# Mutating a minibinder against a winged helix-turn-helix regulator

The target is a winged helix-turn-helix transcriptional regulator from Paenibacillaceae.

Target sequence: MVYREDRGGRELPVQLNECPVEIVLSILSGRWKIPIYRYLYKNEKPVRYSELLRHLPSISKKILTEQLRELERDGIIERKSYPEPRPRVEYGLTSPGRSMIIFLDKISEWGEKYIVAVSPS

Starting binder: HPTLSDIDLEGMSEDEMEAFVARFREWFINNLARTPEQRREAEKEFPSMFESLLDFLLAYAERRKGMTPEQAAAVRRRMRRALRRVIRRAAAS

Predicted starting complex, target first:
């Protein structure tokens, strides 16, 4: 069981599956978080929800909404609402979210580095 | 549900920092290396990969949690010490 500090300086119990390592790893979890992140990184301006949905073929609205909610909860992206004349929502990377690119690139390079093409030629 | 804002890097003990590094190392090697050759390379690459993660976490803490540059430098030194201890123990096993 992992303890965390409360405001009075006294530690409180935390479940093992909520430890800091698992929190960090969750920002990489799921099929869509990295593709969403990279698309937002490539775009300098906030991106419409509908554009994300179209750019990520085969993603459902339910899954996209869940992935975006988790990224927003973790402070990686921010959501902007525009109520007029029709409601629309846009998403962009926060400043801390943008700084994640270095770590992400190293993980991606690892995956590419160890993809082995086996060829009889 | 805990989030990145719940991670208190500055408040971690030395043992907690070592556990953090060791568990991330285990994840990195066991989930990203599938052959003995890949495992050897993963062990070699892990320190730089962990450094990039640490850079992100400290940038997050500075921007979202008010950590000062001096506090970030102190955390970085302690985490680097933890990293070296974890690597040394792994090499000795």
């Amino acid at each position: 069981m992992v303890y965390r500090e409360d405001r009075g300086g006294r530690e409180l119990p935390v479940q093992l599956n909520e430890c800091p390592v698992e929190i960090v790893l969750s920002i990489l979890s799921g099929r869509w978080k990295i593709p969403i992140y990279r698309y937002l990184y490539k775009n300098e301006k906030p991106v419409r929800y509908s554009e994300l949905l179209r750019h990520l073929p085969s993603i459902s609205k339910k899954i996209l909404t869940e992935q975006l909610r988790e990224l927003e909860r973790d402070g990686i992206i921010e959501r902007k609402s525009y109520p007029e004349p029709r409601p629309r929502v846009e998403y962009g990377l926060t400043s801390p979210g943008r700084s994640m690119i270095i770590f992400l690139d190293k993980i991606s390079e690892w995956g590419e580095k160890y993809i082995v093409a086996v060829s009889p030629s | 549900h805990p989030t990145l804002s719940d991670i208190d890097l500055e408040g971690m003990s030395e043992d907690e920092m070592e556990a953090f590094v060791a568990r991330f190392r285990e994840w990195f090697i066991n989930n990203l290396a599938r052959t003995p050759e890949q495992r050897r390379e993963a062990e070699k690459e892990f320190p730089s990969m962990f450094e990039s993660l640490l850079d992100f976490l400290l940038a997050y803490a500075e921007r979202r949690k008010g950590m000062t540059p001096e506090q970030a430098a102190a955390v970085r030194r302690r985490m680097r010490r933890a990293l070296r201890r974890v690597i040394r123990r792994a090499a000795a096993s």

Every structure and binding outcome here comes from computation, and none has been measured.

## Helices 1 and 2 along the target surface

If we make R23Y+E41M in the starting binder, our first parent sequence, do we lose predicted affinity?

Prediction: Yes, affinity falls, so the parent stays. Binder Arg23 forms a salt bridge with target Glu22, which tyrosine trades for packing and backbone hydrogen bonds around target Val2 and Tyr3. Binder Glu41 pairs with target Lys113 and packs against Trp110 and Tyr114, whereas methionine only grazes Tyr114. The new contacts apparently do not repay these losses.

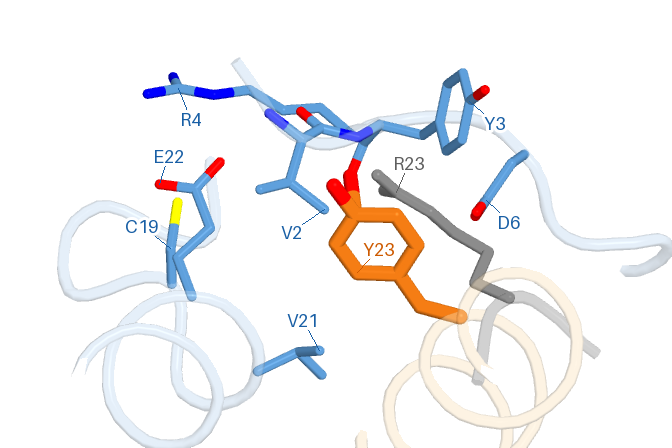
R23Y beside target Val2, Tyr3, Val21 and Glu22, with the old side chain gray, the new one orange and the target's residues blue. Only one of the repeated predictions is pictured each time, with dashes for its possible hydrogen bonds; a bond that most other predictions lack is treated as absent in the text.

True or false: Y60W+R63Y is predicted to boost affinity for the target.

Prediction: True, affinity goes up, and this candidate becomes the parent sequence. Both binder positions keep their contact with target Pro96. Tryptophan adds a hydrogen bond to the backbone of target Asp74, and tyrosine extends the packing to Thr94. Aromatic faces suit a proline ring, though either mutation could be responsible.

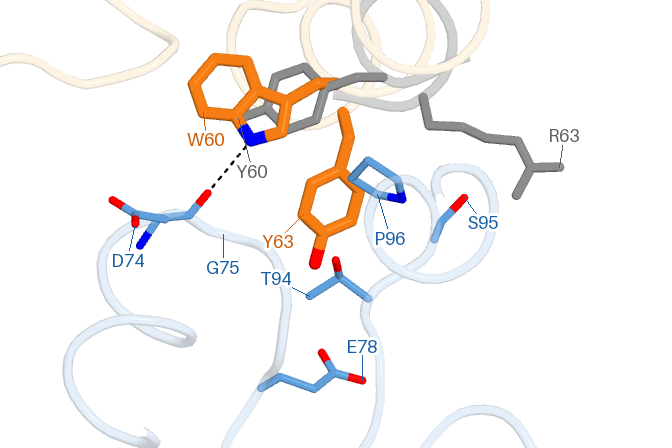
Y60W and R63Y near target Asp74, Thr94 and Pro96.

Does L32M+L53M bring about stronger predicted binding than that of the parent sequence?

Prediction: Yes, stronger binding results, and both mutations are carried forward. Binder Met32 keeps leucine's contact with target Trp110, adds a backbone hydrogen bond to it and reaches Ile107. Binder Met53 adds target Val21 to Val24 and Phe103. Longer, flexible side chains may fit these hydrophobic surfaces better. Binder Trp27 also gains a hydrogen bond to target Glu22.

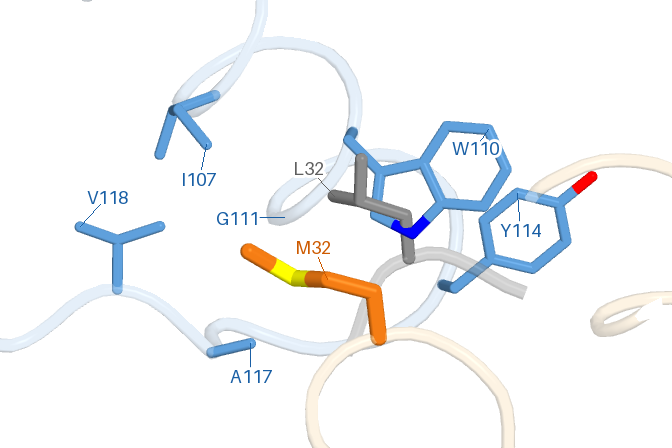
L32M near target Ile107, Trp110 and Tyr114.

How would you characterise the predicted effect of F28Q+Y63F on binding?

Prediction: Neutral: binding is about the same, and the parent stays. Binder Phe28 lies against target Trp110, while glutamine finds no lasting contact. Without its hydroxyl, the ring at binder position 63 loses target Gly75 but keeps Thr94 and Pro96. Neither lost contact seems essential in this parent.

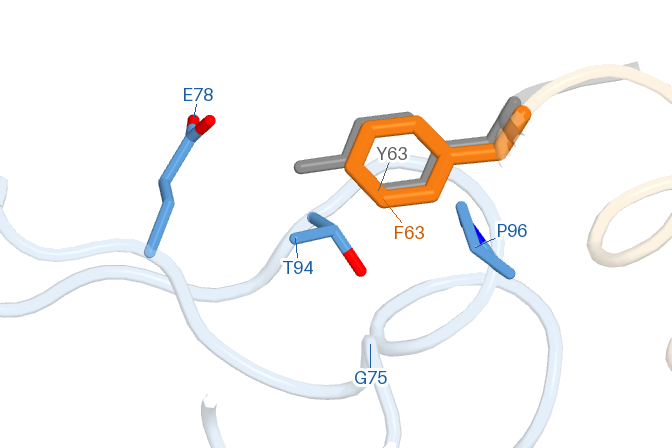
Y63F near target Gly75, Thr94 and Pro96.

Is the E41K+F56I variant expected to be a stronger binder than the parent sequence?

Prediction: No, far weaker, so it is dropped. Binder Phe56 spans target Val24, Ile27, Ile76, Pro96 and Met100; the smaller isoleucine reaches only Met100 and Phe103. Binder Lys41 still touches target Trp110 but brings a positive charge close to Lys113. Poorer hydrophobic filling and charge repulsion may both contribute.

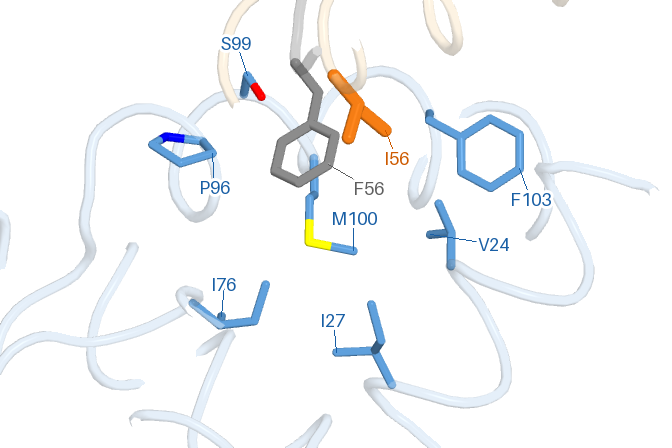
F56I among target Val24, Ile27, Ile76, Pro96, Met100 and Phe103.

If we make F28I+Y63F, do we lose predicted affinity?

Prediction: No, affinity is roughly kept, and the parent is unchanged. Binder Ile28 gives up the contact with target Trp110 and only brushes Ile107, while binder Phe63 again holds Thr94 and Pro96. At position 63, the ring appears to matter more than the hydroxyl.

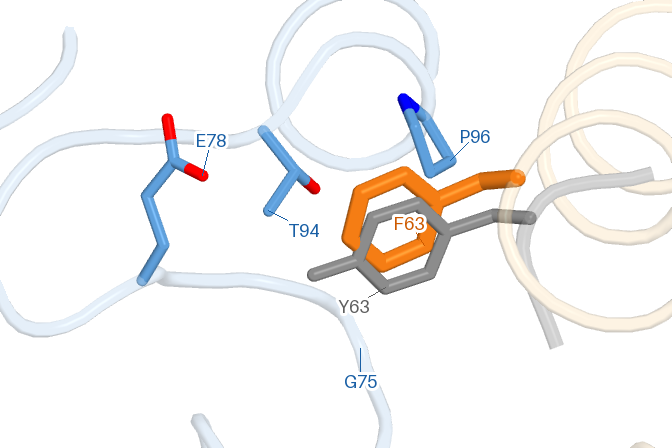
Y63F beside target Gly75, Glu78, Thr94 and Pro96.

True or false: M32L+E45N is expected to raise affinity.

Prediction: False; affinity goes down, and neither mutation is kept. Leucine at binder position 32 still meets target Trp110, with backbone hydrogen bonds to it and Tyr114, but loses Ile107. Binder Asn45 touches Trp110 much as glutamate does. Methionine's reach may matter, although hydrogen bonds to target Glu18, Glu22 and Glu72 also vanish elsewhere.

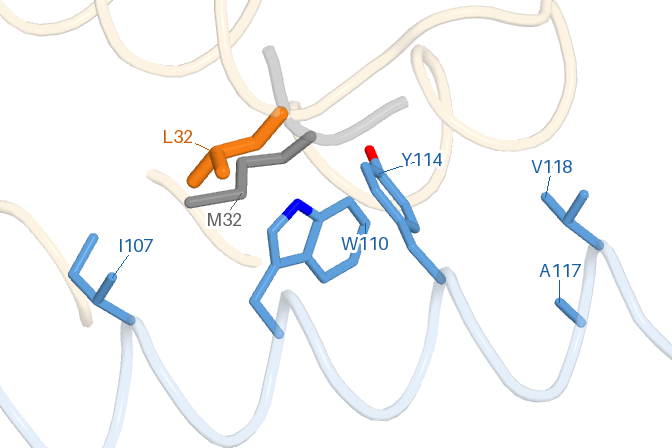
M32L near target Ile107, Trp110 and Tyr114.

## The binder's N-terminal loop and neighbouring helices

Does P2Q+R23Q+A42F give stronger predicted binding than the parent sequence?

Prediction: Yes, binding strengthens, making this the new parent. Binder Gln2 keeps proline's contact with target Ile23 and adds hydrogen bonds, which proline cannot donate, to the backbone of Gln15 and Glu18. Binder Gln23 gives up arginine's bond to that Glu18 backbone. Binder Phe42 offers target Trp110 a ring in place of a methyl group, and binder Phe28 regains target Ile107. The gain cannot be assigned to one mutation.

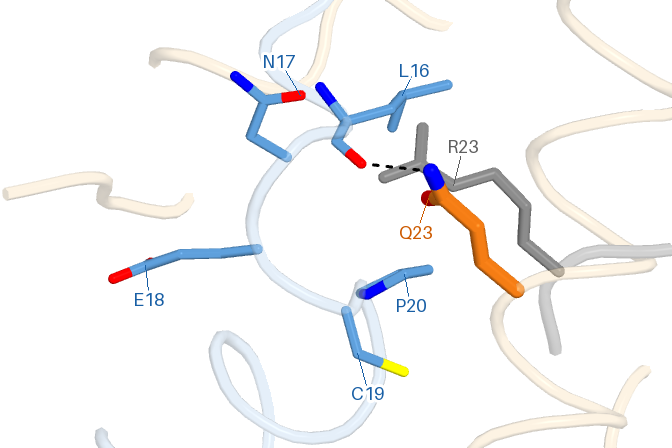
R23Q near target Glu18, Cys19 and Pro20.

What is the predicted effect of D15A+V86A on binding?

Prediction: Neutral: binding is essentially unaltered, and the parent stays. These binder positions, in helices 1 and 3, have no persistent contact with the target before or after, which probably explains why alanine is tolerated.

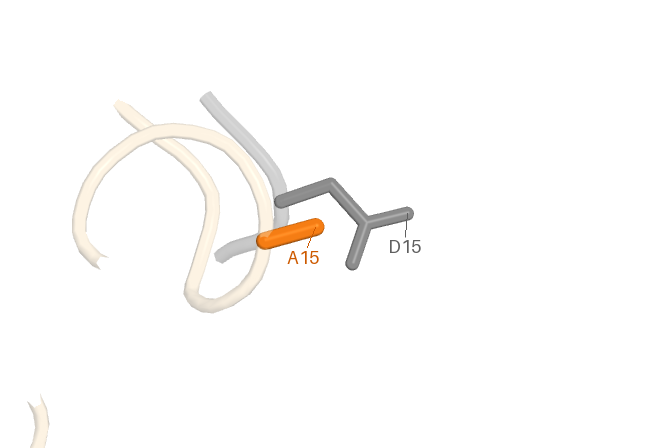
D15A, with no target residue close enough to be drawn.

Is the Q23M+F28L variant modelled as a stronger binder than the parent sequence?

Prediction: No, weaker, and it is set aside. Binder Met23 rests against target Cys19 and Pro20, which glutamine only skims. Binder Leu28, however, loses phenylalanine's packing against target Trp110 and hardly reaches Ile107. The ring may matter more in this parent, where it touches both.

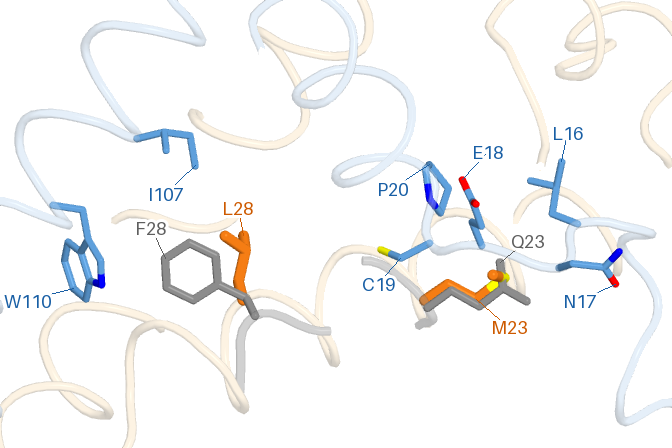
Q23M and F28L with target Cys19, Pro20, Ile107 and Trp110.

If we make Q2S+D6Y+F42L, does predicted affinity drop?

Prediction: Yes, affinity falls, so the parent is retained. Binder Ser2 bonds to target Asp74, abandoning glutamine's contacts with Gln15, Glu18 and Ile23. Binder Tyr6 reaches target Pro13 and the Glu11 backbone, where aspartate merely brushes Val14. Binder Leu42 still meets target Trp110, without an aromatic face. The rearranged loop, the lost ring or both could be the cost.

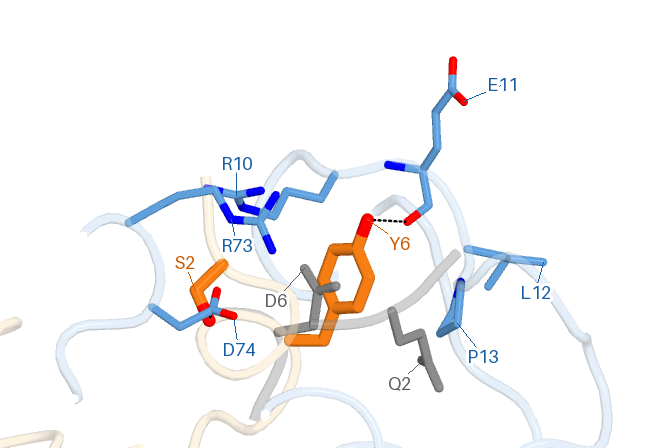
Q2S and D6Y near target Glu11, Pro13 and Asp74, with the old binder laid onto the new pose.

True or false: E16R+S48Y should boost predicted affinity.

Prediction: False; affinity goes down, and the candidate is dropped. Binder position 16 has no stable target contact as either residue. Binder Ser48 hydrogen-bonds to target Lys106, while the bulky tyrosine makes only glancing contact. That lost bond is the visible suspect, though the charge reversal at position 16 could also count.

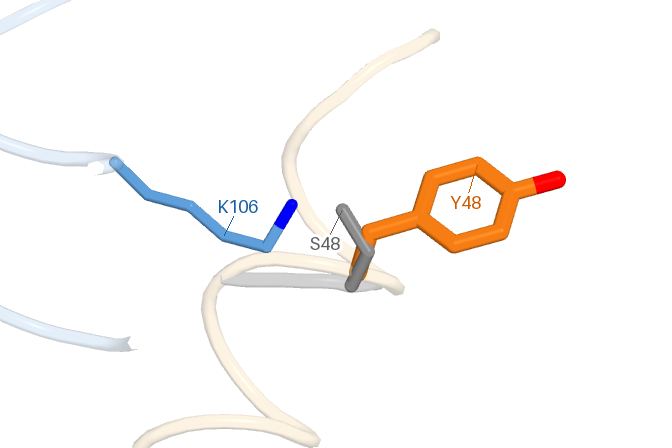
S48Y beside target Lys106.

Does I7L+A33E lead to stronger computed binding than that of the parent sequence?

Prediction: No, binding weakens, and the parent stays. Binder Leu7 sits against target Ile23 as isoleucine does, and binder position 33 swaps a faint contact with target Trp110 for one with Tyr114. These changes explain little. Elsewhere, binder Met32 and Ser48 lose their hydrogen bonds to target Trp110 and Lys106, suggesting an indirect effect.

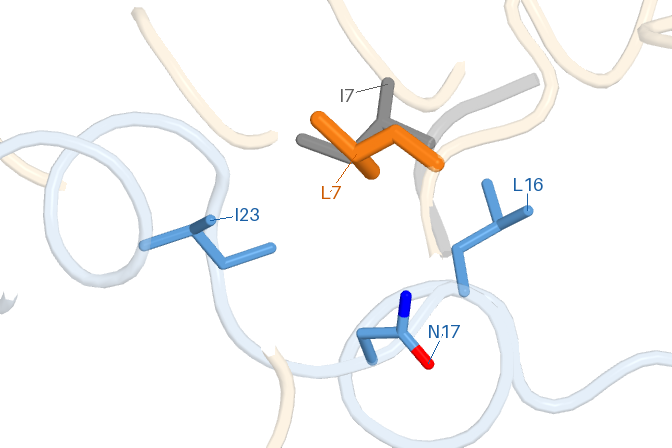
I7L near target Leu16, Asn17 and Ile23.

How would you describe the expected effect of Q2R+F42M on binding?

Prediction: Unfavourable: binding suffers, and neither mutation is adopted. Binder Arg2 keeps target Ile23 but exchanges glutamine's backbone hydrogen bonds for a salt bridge with Glu18. Binder Met42 stays against target Trp110, and binder Trp27 loses its bond to target Glu22. The salt bridge seems insufficient to cover the lost bonds and ring.

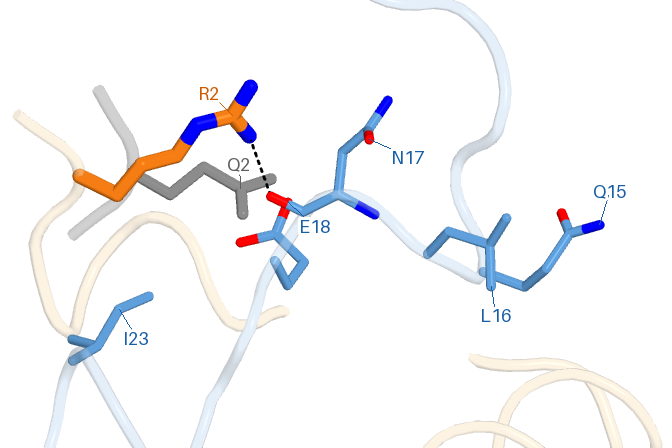
Q2R near target Gln15, Glu18 and Ile23.

## Helix positions facing the hydrophobic patches and their edges

Is the M53R+W60F variant predicted to be a stronger binder than the parent sequence?

Prediction: No, far weaker, and it is discarded. The complex cannot be modelled reliably, so its contacts are unknown. In the parent, binder Met53 sits among target Pro20, Val21, Val24 and Phe103, where a charge would probably be costly to bury. Phenylalanine also lacks the ring NH with which binder Trp60 can bond to the target's Asp74 backbone.

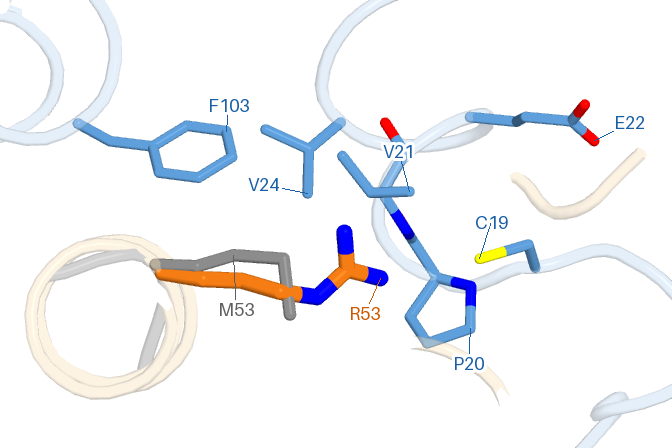
M53R near target Pro20, Val21, Val24 and Phe103, with the variant laid onto the earlier design's pose.

If we make E16Q+F28L, do we lose predicted affinity?

Prediction: Yes, affinity falls, and the parent stays. Binder Gln16 lightly touches the target loop from Glu11 to Val14, where glutamate has no lasting contact. Binder Leu28 loses both target Ile107 and Trp110. Both candidates carrying F28L decline, which points to the missing ring without isolating it.

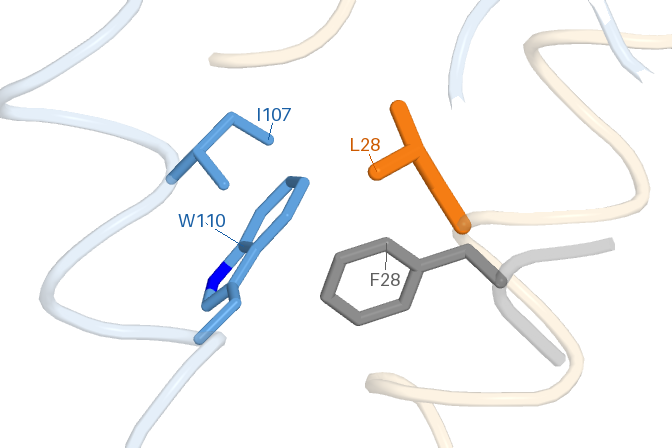
F28L beside target Ile107 and Trp110.

True or false: F28Q+E45F+A59K is predicted to increase affinity.

Prediction: False; affinity goes down, so these mutations are left behind. Binder Phe45 packs against target Trp110 more than glutamate does, and binder Lys59 adds target Ser99 to alanine's Pro96 contact. Yet binder Gln28 loses target Ile107 and Trp110, and binder Ser48 loses its bond to target Lys106. F28Q is tolerated alongside Y63F in an earlier parent, so any cost seems to depend on context.

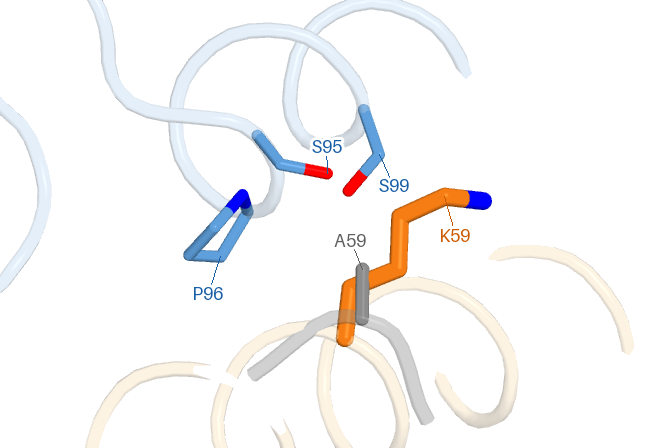
A59K near target Ser95, Pro96 and Ser99.

Does Q23H+E41F+F42A bring about stronger predicted binding than that of the parent sequence?

Prediction: No, binding weakens greatly, and the parent stands. Binder His23 moves from glutamine's slight contacts with target Cys19 and Pro20 to Leu12 and the Glu11 backbone. Binder Phe41 touches target Trp110 and Tyr114, as glutamate does. Binder Ala42 scarcely reaches Trp110, and binder Met32 loses its backbone bond there. A ring at position 41 apparently cannot replace one at 42, though the three effects are not separated.

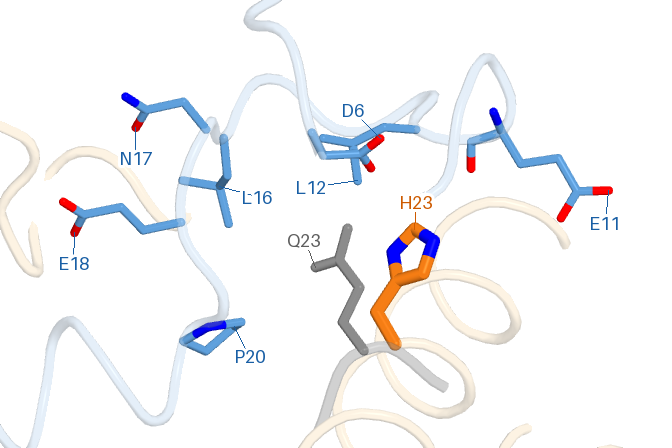
Q23H near target Glu11, Leu12 and Pro20.

## The interface as a whole

The best design carries P2Q+R23Q+L32M+A42F+L53M+Y60W+R63Y. Its interface is modelled with confidence, and it is predicted to bind far better than the starting binder.

Final binder: HQTLSDIDLEGMSEDEMEAFVAQFREWFINNMARTPEQRREFEKEFPSMFESMLDFLLAWAEYRKGMTPEQAAAVRRRMRRALRRVIRRAAAS

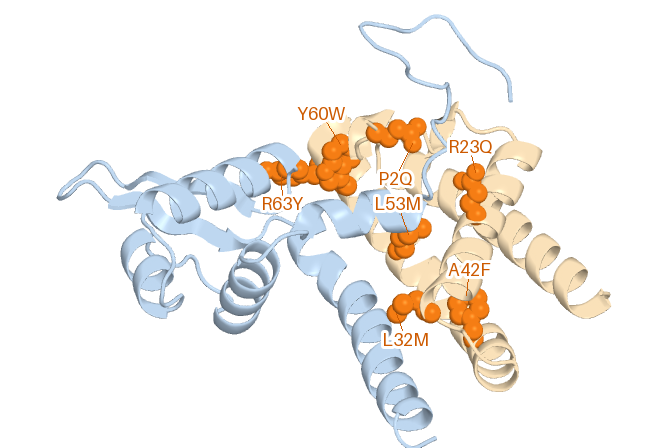
The final complex, with the target pale blue, the binder pale orange and side chains that differ from the start as orange spheres.

What does this target want from a binder? The predictions favor large nonpolar side chains at the centre: binder Met53 and Phe56, with Phe24 alongside, cover the surface formed by target Val21, Val24, Ile27, Ile76, Met100 and Phe103. At one end, they favor binder Phe28, Met32 and Phe42 around target Trp110. At the other, they favor aromatic rings against target Pro96, with tryptophan at binder position 60 and tyrosine or phenylalanine at 63.

Around the edges, the predictions favor well-placed hydrogen bonds: binder Gln2 to the target's Gln15 and Glu18 backbone, Trp27 to target Glu22, Ser48 to target Lys106 and Trp60 to the target's Asp74 backbone.

Since the mutations come in groups, the warnings are inferences too. The predictions argue against a charge at binder position 53, a smaller side chain at 56, a positive charge at 41 beside target Lys113, bulk at 48, and removing the rings at 28 or 42 from the final design. New peripheral contacts are not predicted to make up for such losses.